This is a nanobody design against a DUF3237 domain-containing protein from Oscillospiraceae, with residues numbered sequentially along each chain.

Target: MTELIVTINVTTYDAYMFDSENSRVVMIPFSGVAEGNYFAGKTIADGIDTQITAGGSFTLSARYMLEGTDRSGEKCRLFIENNGTSLDNCVPKIYTDSKELAFLESARLTADVECVANGVVVRIYMHS

Starting nanobody: QVQLVESGGGLVQAGGSLRLSCAASGFTISTYYAWWYRQAPGKEREWVAAISRSGGRTWYADSVKGRFTISRDNAKNTVYLQMNSLKPEDTAVYYCNVKLYPINDERYAYWGQGTQVTVSA

Computed backbone of the complex, before any changes:
């Protein structure tokens, strides 16, 4: 059983990066607007997507905090760390101060990342 | 139809200069990061230079730093590579690559067909 938890419309800003013989490191600041049945809100500061290519492998790690409302209408925050080896192979972790959404902290989650002009669309799914 | 087309290559003597252009048609290049790569016969493709979407940041491989300059004109939908103090070692096919997101995922990338640069001794 797969359920869409939240869709995050992300606007990315110009990357910071370097290349060396040993590695490529890319750091992408972004902001986001989240929508969904469980939570709606927006980032409270720029998130950062850090991408590292080294030793023949690639990883990405995005960390960000949103503020918004849960289904009960209560103000809350989500912290999301999305880690992956490709845009199609991402495993997010969610932490929250919402009692209504606390179940997300132990949920089995996946994320899809779709590139669009000036950003990405992130969709987070729960599996049961 | 979507295309990236490189131009400006040719034969030049060592110490000379060339300016390569990479023109986009069918899409807007300003939302893309851009790279130049090159590939000599029998060798693997190697990175040369990169530029951010706005043009505010640029990066270069050590072998070309100080001699090559990447730039872009988003109003003309074009990325450039100014190559000065050319050496025979710079002989290669030069490729323009643009990516919507700086990640190895060809679904969000376009490549040009390449332009030959030959530097004679």
């Amino acid at each position: 059983m797969t359920e869409l938890i939240v869709t995050i419309n992300v606007t990315t800003y110009d990357a910071y990066m370097f290349d060396s013989e040993n590695s490529r490191v890319v750091m992408i600041p972004f902001s986001g607007v989240a929508e969904g049945n469980y939570f709606a809100g927006k980032t409270i500061a720029d998130g950062i997507d850090t991408q590292i290519t080294a030793g023949g492998s690639f990883t990405l790690s995005a960390r960000y905090m949103l503020e918004g409302t849960d289904r009960s209408g209560e103000k809350c925050r989500l912290f999301i760390e999305n880690n992956g080896t490709s845009l199609d192979n991402c495993v997010p972790k969610i932490y929250t101060d919402s009692k209504e959404l606390a179940f997300l902290e132990s949920a089995r989650l996946t994320a899809d990342v779709e590139c669009v002009a000036n950003g990405v669309v992130v969709r987070i799914y729960m599996h049961s | 139809q979507v295309q990236l087309v490189e131009s400006g290559g040719g034969l030049v003597q060592a110490g000379g200069s060339l300016r390569l252009s990479c023109a986009a048609s069918g899409f807007t290049i300003s939302t893309y990061y851009a790279w130049w790569y090159r590939q000599a016969p029998g060798k693997e493709r190697e990175w040369v230079a990169a530029i951010s979407r706005s043009g505010g940041r640029t990066w270069y491989a050590d072998s070309v730093k100080g001699r090559f300059t990447i730039s872009r004109d988003n109003a003309k939908n074009t990325v450039y590579l100014q190559m000065n103090s050319l050496k025979p070692e710079d002989t290669a096919v030069y490729y323009c690559n643009v990516k919507l997101y700086p990640i190895n995922d060809e679904r969000y990338a376009y490549w040009g067909q390449g332009t030959q640069v030959t530097v004679s001794a």

All structures here are computed, and so are the outcomes, which reflect how favorably a structure prediction model rates each variant's interface; nothing has been measured.

Take the starting design as the first incumbent. The first candidate makes two swaps: glycine 56 to arginine in CDR2, where the glycine has no steady target contact, and proline 102 to methionine in CDR3, where the proline lies against the target's Val26 and Ile28. Does this pair undermine what the incumbent is predicted to do well?

Result: Yes, predicted binding gets worse, and the incumbent stays. The model settles on no reliable placement for either new side chain. Arginine is far bulkier than glycine and may crowd its surroundings, but the pair can't be separated here.

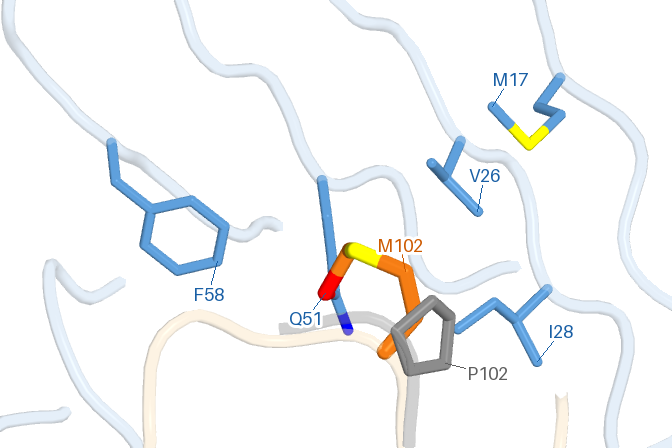
The swap of proline 102 to methionine, old side chain gray and new one orange, near the target's Met17, Val26, Ile28, Gln51 and Phe58 in blue. Throughout, dashed lines are the polar contacts of just the one model drawn; a bond that most other predictions lack is treated as absent in the text.

Next, two neighbors in CDR3: proline 102 to glycine and isoleucine 103 to arginine. Pro102 touches the target's Val26 and Ile28; Ile103 packs against its Phe58 and Leu87. True or false: this candidate changes predicted binding very little.

Result: False; predicted binding deteriorates badly, and the incumbent stays. Neither new residue has a placement worth trusting. A likely reason is that arginine brings charge to a greasy patch while glycine offers no side chain to fill it.

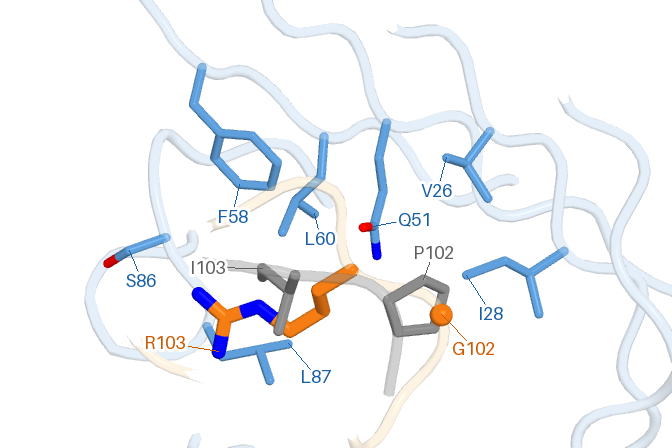
The swaps of proline 102 to glycine and isoleucine 103 to arginine, near the target's Val26, Ile28, Phe58 and Leu87.

Now threonine 31 to serine in CDR1, with serine 54 to arginine in CDR2. Thr31 only grazes the target's Ala117 and Asn118. Ser54 hydrogen-bonds to the target's Asp14 through both its backbone and its side chain. Would this candidate be preferred over the incumbent for predicted binding?

Result: No; the two are predicted to bind about equally, so the incumbent stays. Ser31 rests on Ala117, but Arg54 finds no steady partner, despite its charge and the nearby Asp14. The binder's Arg53 gains contact with Asn118, while its Tyr33 loses a hydrogen bond to the backbone of Ala15. Small gains and losses may simply cancel.

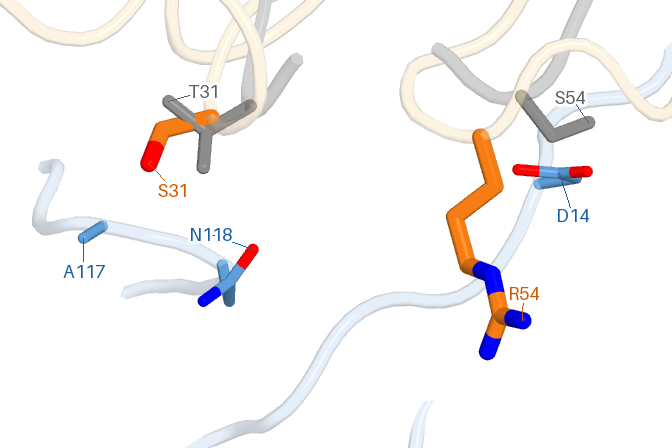
The swaps of threonine 31 to serine and serine 54 to arginine, near the target's Asp14, Ala117 and Asn118.

Back to CDR3: lysine 99 to glutamine and glutamate 106 to aspartate. Lys99 sits close to the target's Arg24, like charge beside like charge. Glu106 has no steady target contact. Does this candidate undermine the incumbent's predicted strengths?

Result: No, it builds on them. Predicted binding improves, and both swaps carry forward in the new incumbent. Neither new residue holds a steady contact, but the binder's Tyr37 now hydrogen-bonds to Arg24 and its Arg53 to Asn118, while Ser54 loses its backbone bond to Asp14. Relief of the repulsion at Arg24 is a plausible cause.

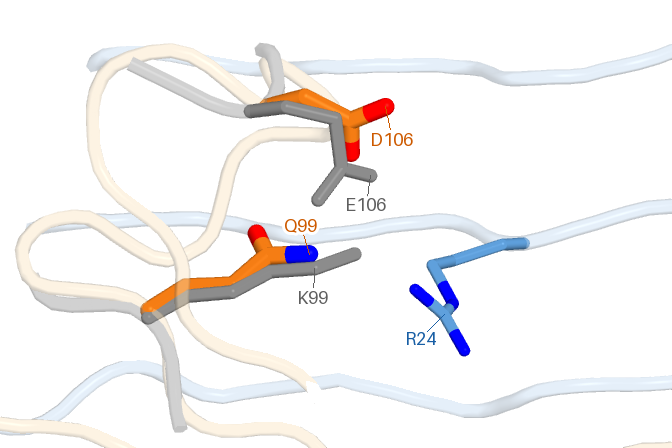
The swaps of lysine 99 to glutamine and glutamate 106 to aspartate, near the target's Arg24.

Consider one swap alone, aspartate 105 to valine in CDR3. In the incumbent, Asp105 does little more than brush the target's Leu87. True or false: predicted binding hardly changes.

Result: False; it is predicted to deteriorate, and the incumbent stays. Val105 has no dependable placement. The contacts don't explain this, since a greasy valine beside a leucine looks harmless on paper.

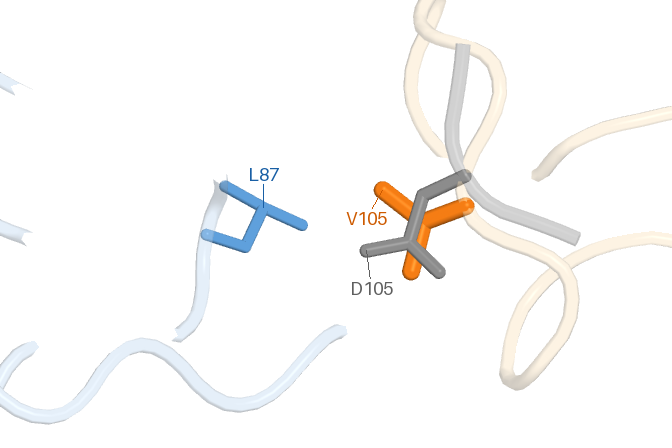
The swap of aspartate 105 to valine, near the target's Leu87.

What about tyrosine 101 to lysine, also in CDR3? Tyr101 packs among the target's Thr12, Ile28, Cys115 and Val120, and hydrogen-bonds to its Asp49. Would the lysine candidate be preferred for predicted binding?

Result: No, the incumbent is predicted to bind far better, and it stays. Lys101 isn't placed with any confidence. Lysine has no aromatic ring to fill this mostly greasy site, and having Asp49 nearby evidently doesn't make up for that in the model.

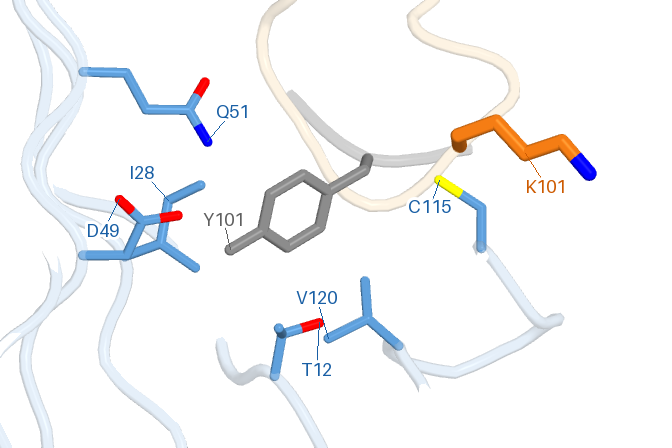
The swap of tyrosine 101 to lysine, near the target's Thr12, Ile28, Asp49, Cys115 and Val120.

Return to position 105, this time aspartate 105 to serine. The old residue is the same, with its light touch on the target's Leu87. Does a small polar side chain undermine the incumbent's predicted binding?

Result: Yes, and by a large margin in the prediction; the incumbent stays. Ser105 has no reliable placement either. Valine and serine both remove the negative charge, and both are predicted to lose, yet no contact with the target shows why that charge should help.

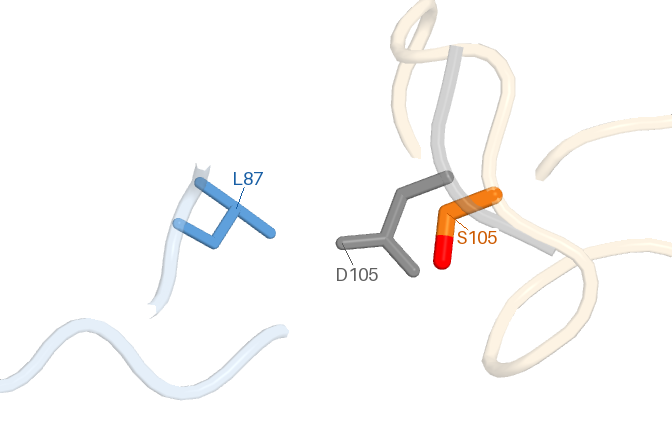
The swap of aspartate 105 to serine, near the target's Leu87.

In CDR1, take tryptophan 35 to proline. Trp35 packs on the target's Met17. True or false: this candidate changes predicted binding very little.

Result: False; predicted binding deteriorates, and the incumbent stays. Pro35 has no steady target contact, and the binder's Trp59 loses its packing on the target's Tyr16. Proline is much smaller than tryptophan, so lost greasy surface is the likely reason.

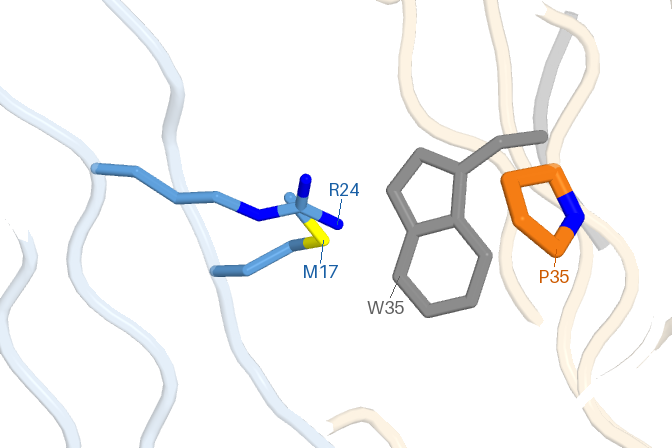
The swap of tryptophan 35 to proline, near the target's Met17 and Arg24.

Two more CDR3 swaps come together: isoleucine 103 to leucine and tyrosine 108 to threonine. Ile103 packs on the target's Gln51, Phe58 and Leu87; Tyr108 packs on its Leu87 and Cys115. Would this candidate be preferred over the incumbent for predicted binding?

Result: No, the incumbent is predicted to bind far better, and it stays. Neither replacement is confidently placed. Leucine is as greasy as isoleucine, so the loss of tyrosine's ring looks the likelier problem, though the pair leaves that unproven.

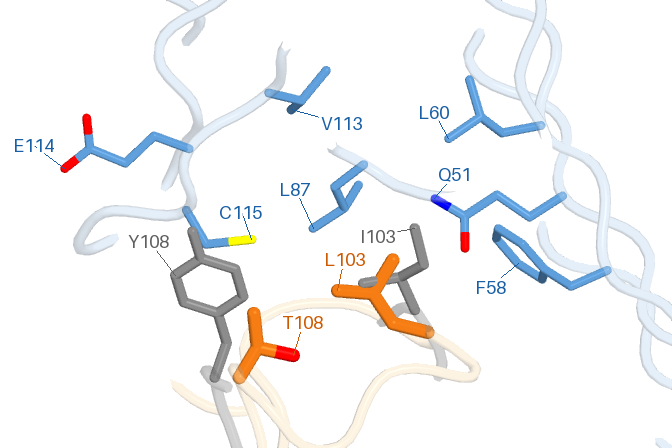
The swaps of isoleucine 103 to leucine and tyrosine 108 to threonine, laid onto the earlier design's pose, near the target's Gln51, Phe58, Leu87 and Cys115.

Now aspartate 106 to glutamate, which restores the starting residue in CDR3 while glutamine stays at 99. Asp106 has no steady target contact. Does the swap undermine the incumbent's predicted binding?

Result: No, it keeps pace; the prediction is about level, and the incumbent stays with Asp106. Glu106 touches nothing steadily either, and the charge is unchanged. This also suggests that the earlier gain with glutamine 99 and aspartate 106 came mostly from position 99.

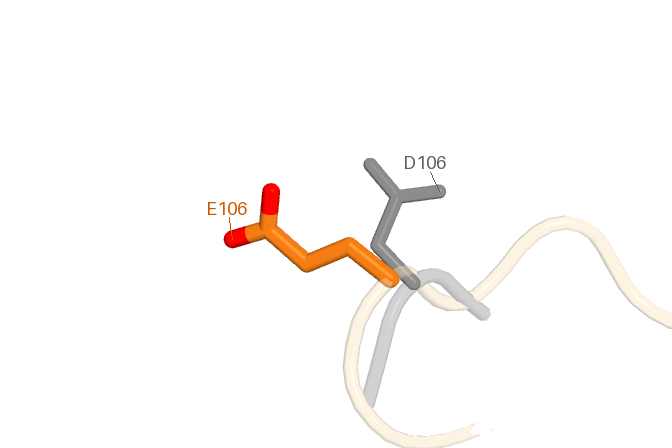
The swap of aspartate 106 to glutamate, with no target residue close enough to be drawn.

Try tyrosine 33 to asparagine in CDR1 with arginine 57 to tyrosine in CDR2. The side chain of Tyr33 hydrogen-bonds to the backbone of the target's Tyr13 and Ala15, and its ring packs on Ala15. Arg57 hydrogen-bonds to the backbone of Asp14 and to Tyr16, and packs on Tyr16. True or false: predicted binding changes very little.

Result: True; the prediction is about level, and the incumbent stays. Asn33 merely grazes Met17, but Tyr57 packs on Tyr16 and hydrogen-bonds to the backbone of Met17. The new tyrosine may offset what the old one gave up.

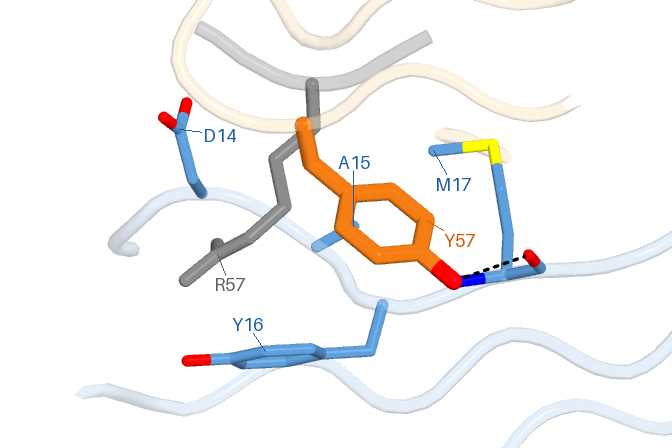
The swap of arginine 57 to tyrosine, near the target's Asp14, Ala15, Tyr16 and Met17.

Next, tryptophan 35 to histidine in CDR1 and tyrosine 101 to glutamate in CDR3. Trp35 packs on the target's Met17; Tyr101 has its packing around Ile28 and Cys115 and its hydrogen bond to Asp49. Would this candidate be preferred for predicted binding?

Result: No, the incumbent is predicted to bind better, and it stays. Neither new side chain is placed reliably. Glutamate puts a negative charge where a ring had been, with Asp49 close by, which probably hurts; the share due to histidine is unknown.

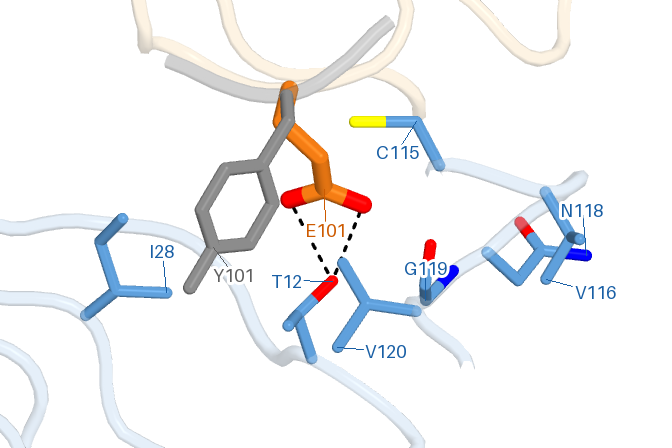
The swap of tyrosine 101 to glutamate, near the target's Thr12, Ile28, Cys115 and Val120.

Proline 102 to methionine returns, now with asparagine 104 to glutamate, both in CDR3. Pro102 packs on the target's Val26 and Ile28, while Asn104 has no steady contact. Does this candidate undermine the incumbent's predicted strengths?

Result: No, it builds on them. Predicted binding improves, and both swaps join glutamine 99 and aspartate 106 in the new incumbent. Met102 keeps Val26 and Ile28 and adds Ala15; Glu104 touches nothing steadily. Tyr37 and Arg53 lose their hydrogen bonds to Arg24 and Asn118. Methionine's longer greasy chain may help, but the pair isn't separated.

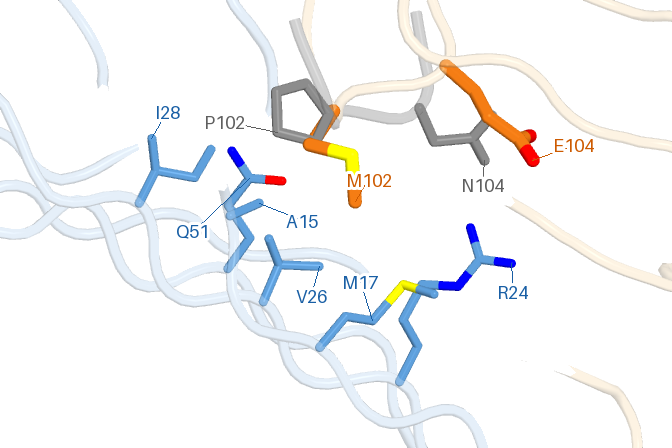
The swaps of proline 102 to methionine and asparagine 104 to glutamate, near the target's Ala15, Val26 and Ile28.

Now tyrosine 33 to glutamate in CDR1 with arginine 53 to leucine in CDR2. Tyr33 packs on the target's Ala15. The side chain of Arg53 hydrogen-bonds to both the backbone and the side chain of Thr12. True or false: predicted binding hardly moves.

Result: False; it is predicted to deteriorate badly, and the incumbent stays. Neither replacement has a trustworthy placement. Leucine's side chain can't form arginine's hydrogen bonds, a likely part of the loss, though glutamate may contribute.

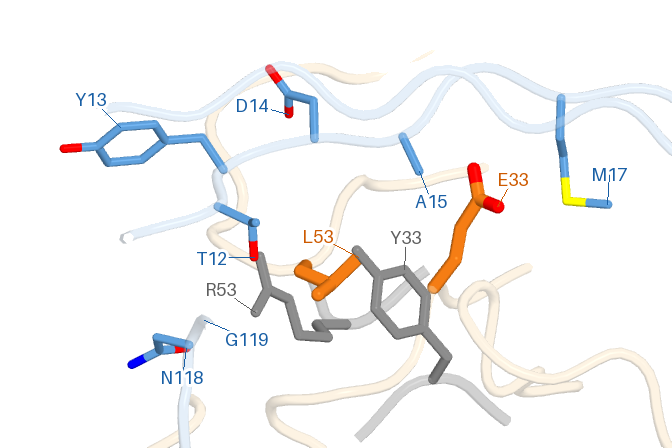
The swaps of tyrosine 33 to glutamate and arginine 53 to leucine, near the target's Thr12, Asp14 and Ala15.

Here is a gentler change at 53, arginine 53 to lysine, alongside tyrosine 101 to proline. Arg53 holds Thr12 as before, and Tyr101 keeps its packing and its bond to Asp49. Would this candidate be preferred for predicted binding?

Result: No, the incumbent is predicted to bind far better, and it stays. Neither new residue is confidently placed. Proline has neither the ring nor the hydroxyl of tyrosine, a probable cause, while the effect of lysine can't be isolated.

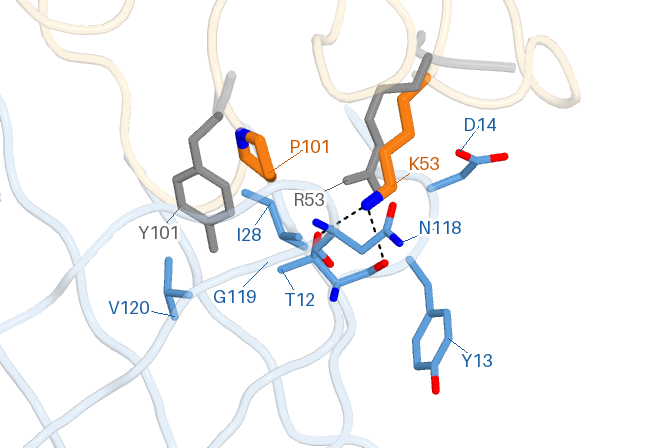
The swaps of arginine 53 to lysine and tyrosine 101 to proline, near the target's Thr12, Asp14, Ile28 and Val120.

Consider serine 54 to aspartate in CDR2 with tyrosine 108 to glutamine in CDR3. Ser54 hydrogen-bonds to the target's Asp14; Tyr108 packs on Leu87 and Cys115. Does this candidate undermine the incumbent's predicted binding?

Result: Yes, severely, by the model's estimate; the incumbent stays. Asp54 now faces Asp14 with the same charge, and Gln108 keeps Cys115 but loses Leu87. Trp47 gains packing on Met17, while Tyr33 loses Ala15. Charge repulsion is a likely contributor, but the swaps came together.

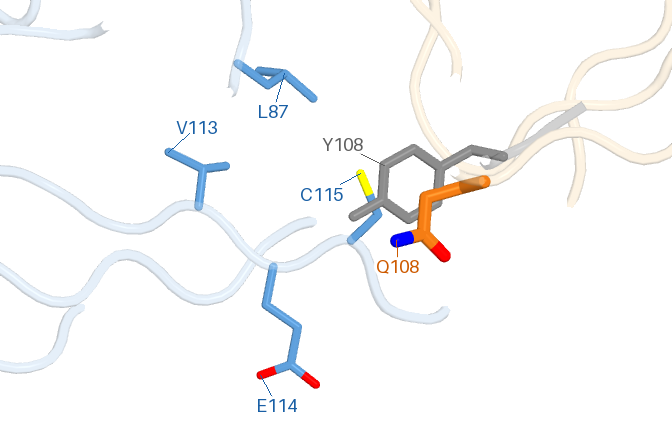
The swap of tyrosine 108 to glutamine, near the target's Leu87, Val113, Glu114 and Cys115.

Finally, a single small swap near the end of CDR3: alanine 109 to serine. Ala109 has no steady target contact. True or false: predicted binding changes very little.

Result: False; predicted binding improves by a large margin, and serine 109 is carried forward. Ser109 itself touches nothing steadily. The binder's Tyr33 gains a hydrogen bond to the backbone of Ala15, but that alone hardly explains so large a gain.

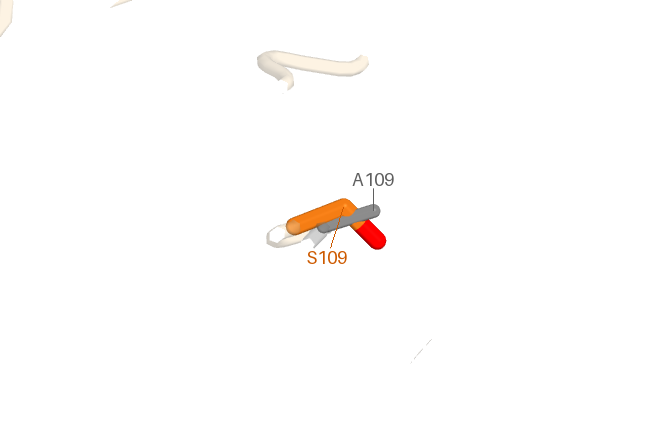
The swap of alanine 109 to serine, with no target residue close enough to be drawn.

That last candidate is the overall best, predicted to bind far better than the starting design. It carries glutamine 99, methionine 102, glutamate 104, aspartate 106 and serine 109.

Final nanobody: QVQLVESGGGLVQAGGSLRLSCAASGFTISTYYAWWYRQAPGKEREWVAAISRSGGRTWYADSVKGRFTISRDNAKNTVYLQMNSLKPEDTAVYYCNVQLYMIEDDRYSYWGQGTQVTVSA

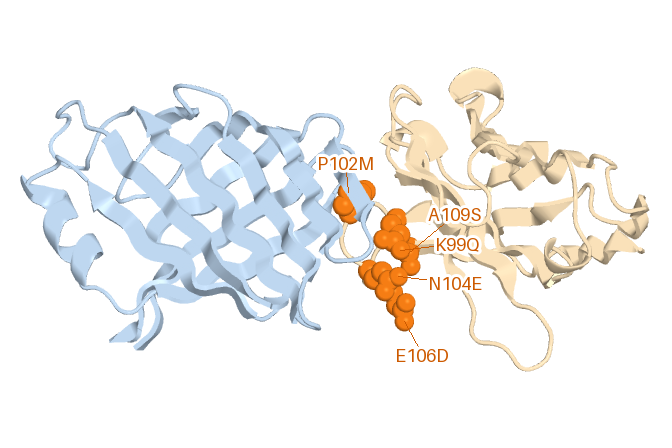
The whole final complex, target pale blue and binder pale orange, with the side chains that differ from the start shown as orange spheres.

So what does this target want from a binder? The predictions favor a greasy, aromatic CDR3. Tyr101 is the clearest case: lysine alone fails there, and glutamate and proline fail in pairs. Keep Ile103 against Phe58 and Leu87, and Tyr108 against Leu87 and Cys115, though their replacements were tried only in pairs. Position 102 suits methionine in the final setting, beside Val26 and Ile28, but methionine also appeared in a losing pair.

Charge needs care. Near Arg24, neutral glutamine is favored over lysine at 99. Asp105 is worth keeping, since valine and serine both lose, even though it sits near the target's Asp88. Arg107 forms a salt bridge with that same Asp88 and was never varied.

In CDR1 and CDR2, keep a broad tryptophan at 35 and an arginine at 53 to hold Thr12 and Asp14, with the doubt that position 53 was changed only in pairs. Avoid an acid at 54, facing Asp14; serine serves well there. Positions 33 and 57 tolerate change together, but glutamate at 33 belongs to a losing pair.

Last, don't ignore residues that touch nothing. Position 106 accepts either acid, yet serine at 109 brings a large predicted gain that the contacts don't explain.